The target is a large polyvalent protein-associated domain-containing protein from Bacteria candidate phyla.

Target sequence: MPKRIRTQEFVEKYRDSYKRIVPVESPAIKNKIYFNMYGFKHLVFKGKHRRESKAILNRLVLVPLIVPVIRNCDEALEIRIRKEIIDGKKVTVTYHALESHVGKDSVRVRVITRKVGKKGRHYFHSVMKY

Starting minibinder: MALSSSDRRFIREMKEIFDRIEDVAVVVIESDKASKELRERAFSVFKRASTSISSGNFSDEVLIEVFRSSLEVLRDYLEALLRQ

Co-folded model of the target and the binder:
């Protein structure tokens, strides 16, 4: 459908800016947050299915707020530790929820980070607003 | 300081209207009849409406800004559709 092609131009614009994000220090986690393409894919896809255009656009507008939320959040709202199967192995995966009010209108934005294993890096996983 | 029932009703109704403005903006964003410039303006309207829904900010200034810009986008889109 042509609709996905037109929204794709905004996806590509935000992907380019996302790729430029260097690892960001998180006061709450006391470590750096890294950014990879799995994190960006989550803005566009829910699992294997491409999100509807409105849902994609709602997430893209949050991309410029990700770094401010990470920098402003001094304490994780929530920490979840789960066992997940990755490459046929059961591994520990840790999620942090980082939340802050950001921007001119003070929008409440939550960033989820994900770490695989005890020694893994913390990666941006998803962003949402409330 | 507490919001009245009429204030809560007003905010709810404005969220519904702004949600429809977002829907119209998406139509323009996805249209191959809209110029790149017009699609960028539609995205700007989308962003402003989305922020207001999330923050609950429906001040007179916001209403004027969003209604004016959304109507201008819609007018220009209709002109593009009617162009020979």
């Amino acid at each position: 459908m042509p609709k996905r092609i037109r929204t794709q131009e905004f996806v590509e614009k935000y992907r380019d800016s996302y790729k430029r994000i260097v690892p960001v220090e998180s006061p709450a986690i006391k470590n750096k947050i890294y950014f990879n393409m799995y994190g960006f894919k989550h803005l566009v896809f829910k699992g294997k299915h491409r999100r509807e255009s409105k849902a994609i656009l709602n997430r893209l507008v949050l991309v410029p707020l990700i770094v401010p939320v990470i920098r402003n959040c001094d304490e994780a709202l929530e920490i979840r530790i789960r066992k997940e199967i990755i490459d046929g192995k059961k591994v520990t995966v840790t999620y942090h929820a980082l939340e802050s009010h950001v921007g001119k209108d003070s929008v409440r934005v939550r960033v989820i980070t994900r770490k695989v294993g005890k020694k893994g890096r913390h990666y941006f996983h998803s962003v949402m607003k409330y | 300081m507490a919001l009245s029932s009429s204030d809560r009703r007003f905010i709810r109704e404005m969220k519904e209207i702004f949600d429809r403005i977002e829907d119209v903006a998406v139509v323009v964003i996805e249209s191959d009849k809209a110029s790149k410039e017009l699609r960028e303006r539609a995205f700007s309207v989308f962003k402003r409406a989305s922020t207001s829904i999330s923050s609950g900010n429906f001040s007179d200034e916001v209403l004027i800004e969003v209604f004016r810009s959304s109507l201008e986008v819609l007018r220009d889109y209709l002109e593009a559709l009617l162009r020979q």

All structures and binding outcomes described here were computed rather than measured.

## Variant 1: positions 52 and 55

Against the target, the S52A/S55G form was predicted to perform better than the starting design, and it became the parent. In the binder's second helix, S55 had packed against target D105, whereas G55 only grazed D105, S106 and V107. A52, previously without a steady contact, brushed D105. Nearby, binder T51 gained a hydrogen bond to D105, while binder F46 and S54 gained packing against target V61 and V107, respectively. Removing a side chain may have let the helix settle closer.

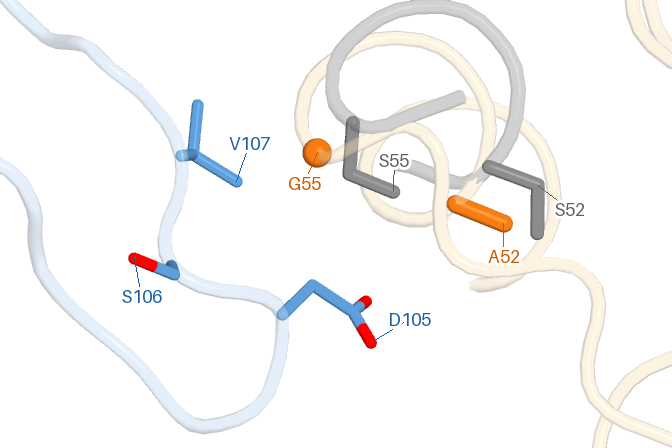
S55G and S52A beside target D105, S106 and V107, with old side chains gray, new ones orange and target residues blue. These views use one predicted model apiece and draw its polar contacts as dashes; the text counts only contacts that most of the models share.

## Variant 2: positions 31, 46, 47 and 52

Following S31T, F46I, K47D and A52E, predicted binding was sharply reduced. No reliable complex emerged, so only the parent's contacts offered clues. Binder F46 had lain against target K54, L57, N58 and V61, a surface that isoleucine might cover poorly. Aspartate lacked the long stem that binder K47 had rested on V61, and E52 placed an acid near target D105.

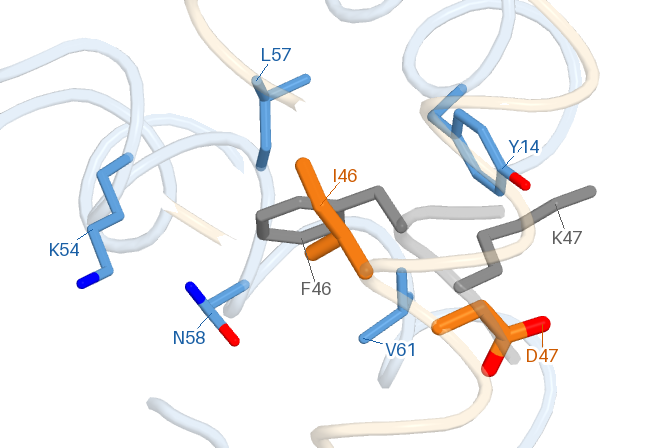
F46I and K47D with target Y14, K54, L57, N58 and V61.

## Variant 3: positions 46 and 51

Relative to the parent, F46S and T51N made a much poorer predicted binder. The broad packing of the phenyl ring shrank to a glancing contact between serine and target N58. N51 still met target V107 but lost threonine's hydrogen bond to D105. The binder's E22 salt bridge to target K54 and S54 hydrogen bond to target K129 also disappeared. Lost nonpolar coverage was a likely contributor.

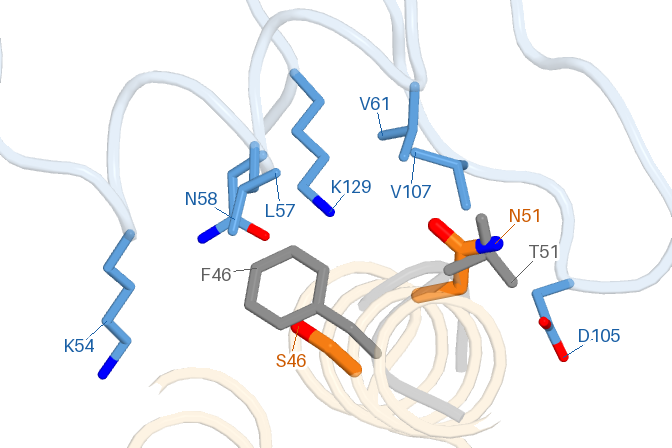
T51N and F46S with target K54, L57, N58, V61, D105, V107 and K129.

## Variant 4: positions 46 and 52

The binder was changed by F46Y and A52G, and severe impairment was predicted. Tyrosine kept the ring's packing and added hydrogen bonds to target N58 and the backbone of K54. However, binder S50 lost its bonds to N58 and K129, and binder V26 came away from K54. Accommodating the hydroxyl may have displaced these neighbors, while glycine, still just brushing target D105, may have loosened the helix.

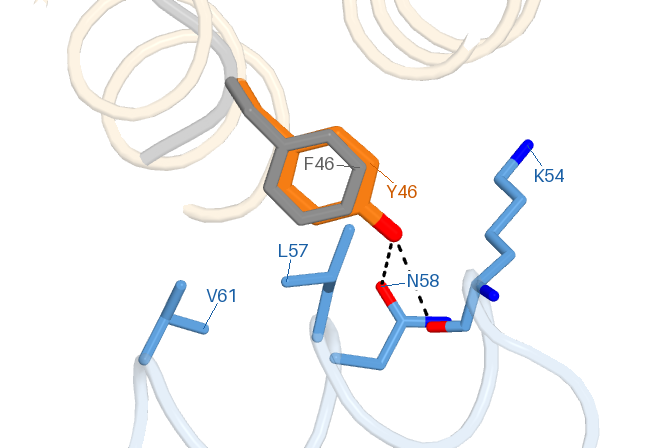
F46Y with target K54, L57, N58 and V61.

## Variant 5: positions 26 and 52

Swapped into the parent, V26I and A52P greatly impaired modelled binding. Each kept its predecessor's contact, I26 with target K54 and P52 marginally with D105. Yet binder S50 lost its hydrogen bonds to target N58 and K129, and binder S54 no longer packed against V107. Proline cannot donate a backbone hydrogen bond and may have distorted this stretch of helix.

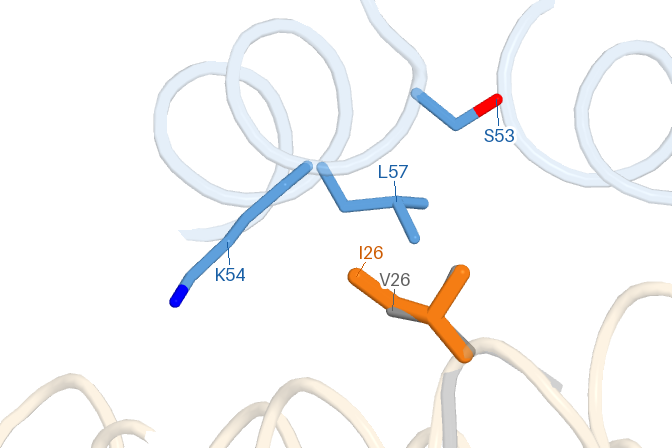
V26I with target S53, K54 and L57.

## Variant 6: positions 16, 30, 46 and 47

For predicted binding, the combination of E16D, E30D, F46Y and K47I was strongly detrimental, leaving no dependable bound arrangement. Binder E16 had made no steady contact, but E30, in the first helix, had hydrogen-bonded to target T7 and S53, which the shorter aspartate might not reach. The other substitutions altered side chains that had both packed against target V61.

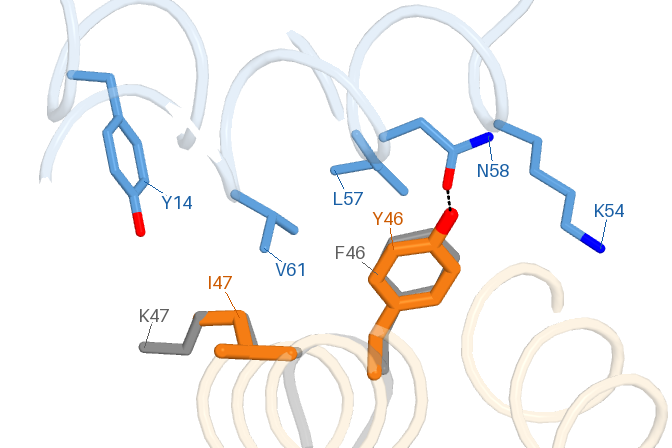
F46Y and K47I with target Y14, K54, L57, N58 and V61.

## Variant 7: positions 23, 30, 39 and 54

The form carrying D23E, E30K, R39Y and S54N was predicted to perform far worse than the parent and could not be placed with confidence. Binder D23 had formed a salt bridge with target K54, E30 had bonded to T7 and S53, R39 had paired with E9, and binder S54 had bonded to K129. Tyrosine could not replace the ion pair, and lysine at position 30 brought positive charge toward an already basic surface.

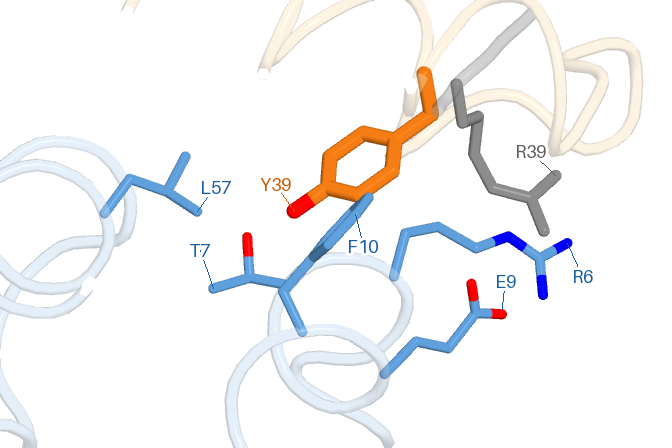
R39Y, laid onto the parent's pose, with target R6, T7, E9, F10 and L57.

## Variant 8: positions 30 and 43

After E30A and F43Y, computed binding fell steeply, and no credible complex was found. Alanine could not supply glutamate's hydrogen bonds to target T7 and S53. Binder F43 had nestled against target F10, Y14 and L57, a largely hydrophobic patch where an added hydroxyl might be costly to bury. Either substitution could have been responsible.

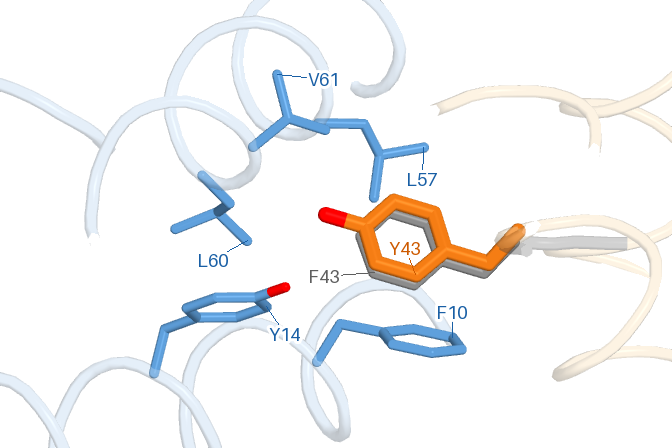
F43Y with target F10, Y14, L57, L60 and V61.

## Variant 9: positions 22, 29 and 51

E22Y, I29D and T51D yielded a far poorer predicted binder than the parent, with no well-defined pose. Tyrosine removed the charge that had paired binder E22 with target K54. The aspartates seemed ill suited to their surroundings: binder I29 had packed against hydrophobic target F10 and L57, and T51 against V107 and the acidic D105.

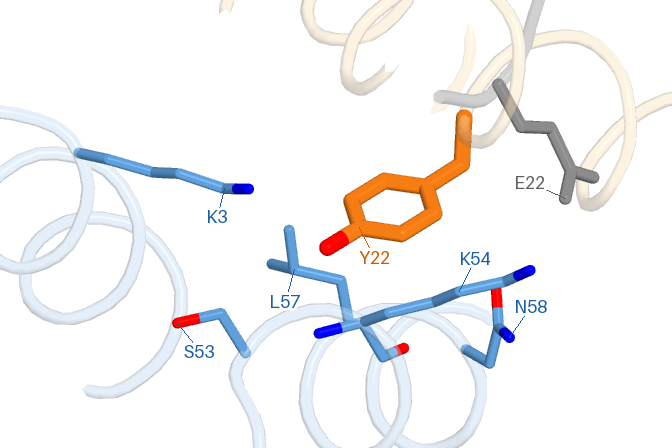
E22Y with target K3, S53, K54, L57 and N58.

## Variant 10: positions 22, 39, 46 and 48

With E22A, R39F, F46Y and R48Q came a large predicted impairment. The model gave no trustworthy arrangement of the two proteins. In the parent, binder E22, R39 and R48 had formed salt bridges with target K54, E9 and D105, respectively. Removing these charges together, while altering the central ring at position 46, probably left too little to orient the binder.

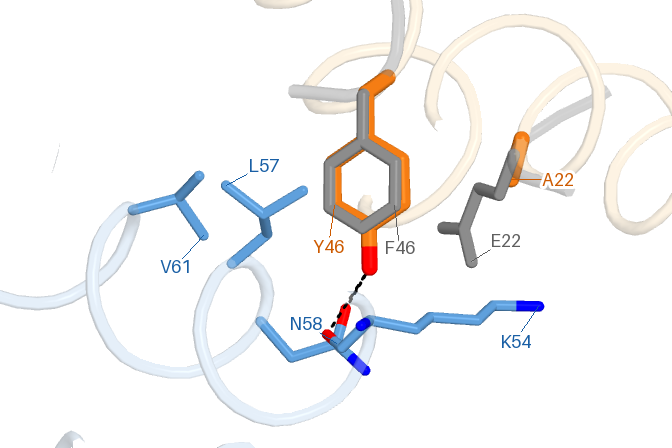
F46Y and E22A with target K54, L57, N58 and V61.

## Variant 11: positions 47, 51 and 84

Introduced into the parent, K47R, T51L and Q84S boosted predicted binding, and all were carried forward. Arginine packed against target V61 as lysine had, and the binder's terminal residue still made no steady contact. L51 gave up threonine's hydrogen bond to target D105 but packed against V61 as well as V107. Spanning these valines with a nonpolar side chain was the likeliest source of the gain, although it was not tested alone.

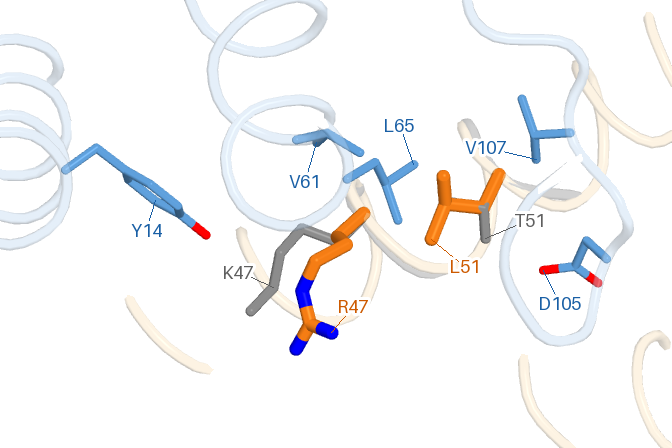
T51L and K47R with target Y14, V61, L65, D105 and V107.

## Variant 12: positions 32, 43, 46 and 52

Together, D32Q, F43W, F46A and A52N were highly detrimental to modelled binding. Glutamine forfeited the salt bridge from the binder's loop to target R6. W43 stayed in the hydrophobic patch, hydrogen-bonding to target Y14 and exchanging V61 for L60, while A46 retained only target L57. N52 remained peripheral. Enlarging one ring apparently did not compensate for removing its neighbor and the loop's charge.

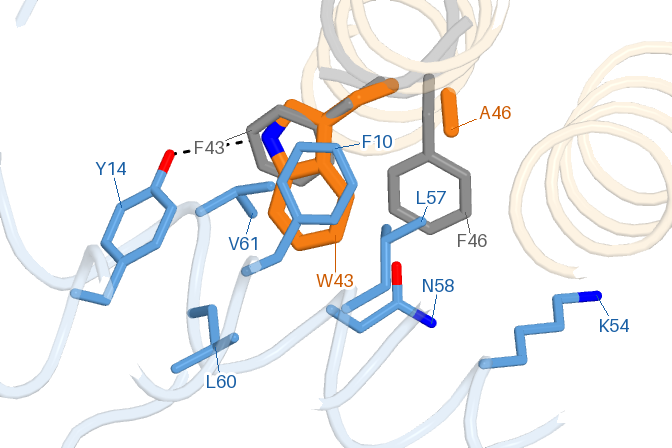
F43W and F46A with target F10, Y14, K54, L57, N58, L60 and V61.

## Variant 13: positions 29 and 46

Against the target, the I29K/F46W form was expected to perform much worse than the parent. Its placement was unresolved. Both original side chains had packed against target L57, with I29 also covering F10. Lysine would bring a charge to that nonpolar surface, and tryptophan may have been too bulky for the space beside target K54, N58 and V61.

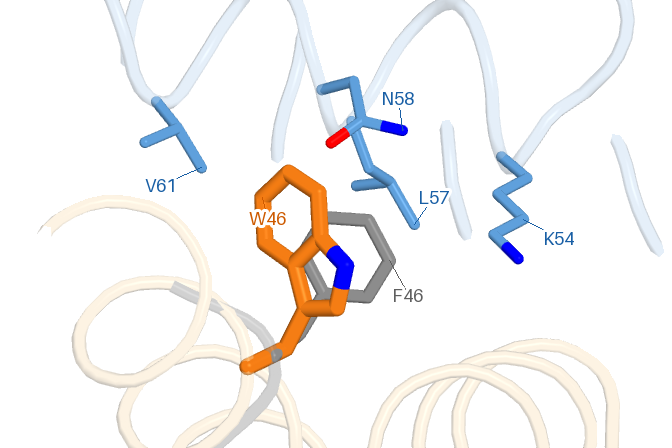
F46W, laid onto the parent's pose, with target K54, L57, N58 and V61.

## Variant 14: positions 48 and 50

Following R48D and S50R, predicted binding was greatly reduced. Binder R48 had formed a salt bridge with target D105, whereas aspartate made no steady contact. R50 preserved serine's hydrogen bond to target N58 but lost the one to K129, and its charge lay close to target K54 and K129. Binder S54 also lost its bond to K129. Both substitutions thus appeared to worsen the electrostatic match.

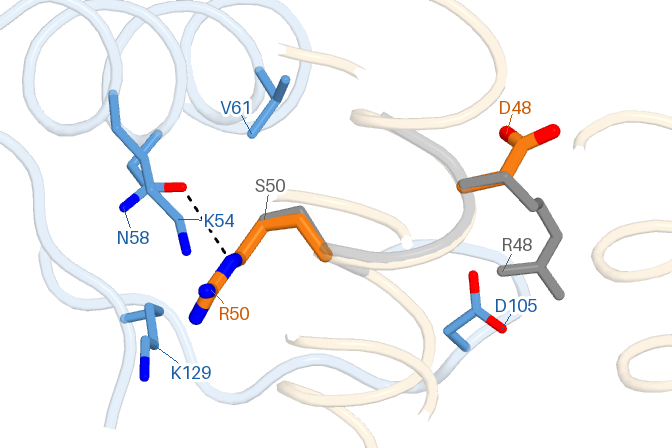
S50R and R48D with target K54, N58, V61, D105 and K129.

## Variant 15: positions 16, 22, 50 and 54

Relative to the parent, E16R, E22Q, S50K and S54D made a better predicted binder, which became the new parent. Position 16 still had no steady contact. Q22 kept packing against target K54 and traded its salt bridge for a hydrogen bond to N58. K50 replaced serine's hydrogen bonds with packing against target N58 and V61, without the close like-charge contacts seen for arginine. Binder D54 lost serine's bond to target K129 but packed against it and V107, plausibly offering a favorable countercharge. No single substitution could be credited.

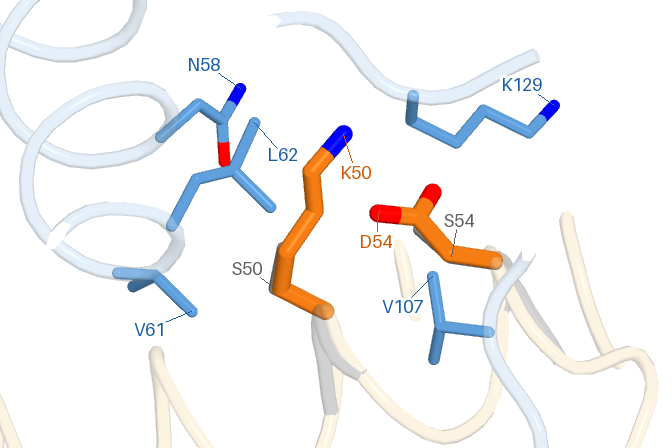
S50K and S54D with target N58, V61, L62, V107 and K129.

## Variant 16: positions 39, 46, 50 and 51

The binder was changed by R39N, F46M, K50R and L51F. A predicted impairment followed, and the parent was retained. N39 packed against target F10 but lost the salt bridge to E9. Methionine kept only target L57 from the ring's footprint, and R50 again approached the like-charged K129. F51 extended leucine's packing on target V61 to L65 and V107, and binder E30 gained bonds to the target backbone, but these additions apparently did not offset the losses.

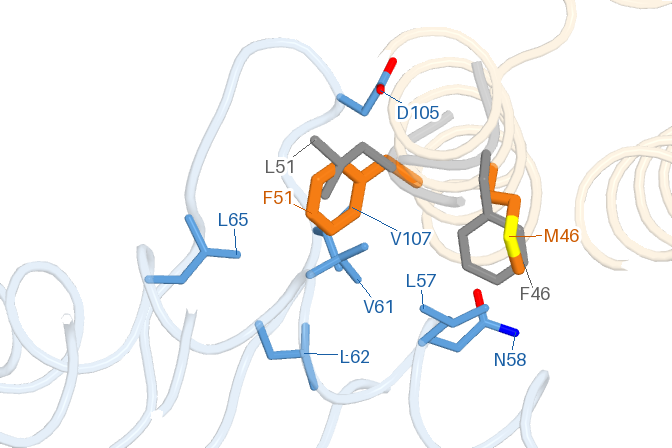
L51F and F46M with target L57, N58, V61, L62, L65, D105 and V107.

## The resulting design

Variant 15 was the best overall, with a confidently modelled interface and far better predicted binding than the start. It carried E16R, E22Q, K47R, S50K, T51L, S52A, S54D, S55G and Q84S.

Final sequence: MALSSSDRRFIREMKRIFDRIQDVAVVVIESDKASKELRERAFSVFRRAKLAIDGGNFSDEVLIEVFRSSLEVLRDYLEALLRS

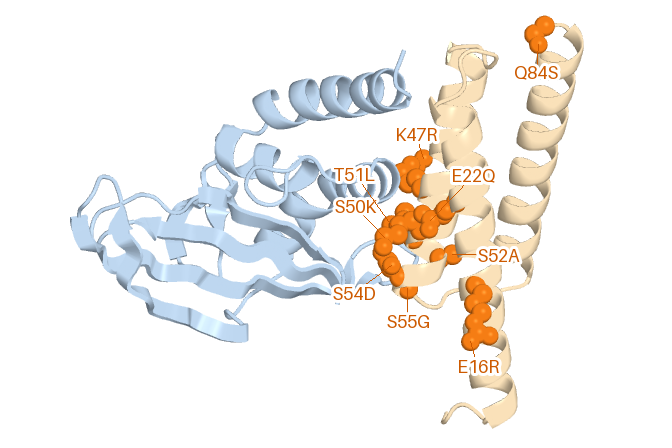
The final complex, with the target pale blue, the binder pale orange and side chains that differ from the start as orange spheres.

## What the target wants

The predictions favored a hydrophobic center in which binder I29, F43 and F46 covered target F10, Y14, L57 and V61. Every variant that replaced one of these fared worse, although always alongside other substitutions. Next to this center, they favored leucine at position 51 and the long stems of R47 and K50 against target V61, with small residues at positions 52 and 55 near target D105.

Around the edge, the favored design matched the target's polar groups: binder D19 and D23 with target K54, D32 with R6, R39 with E9, R48 with D105, and D54 with K129. Binder Q22 hydrogen-bonded to target N58, and E30 to T7 and S53.

The predictions disfavored variants that resized or hydroxylated the central rings, put a charge at position 29, replaced E30, R39 or R48, or placed arginine at position 50 or proline at position 52. Added hydrogen bonds did not rescue variants that disturbed the surrounding fit.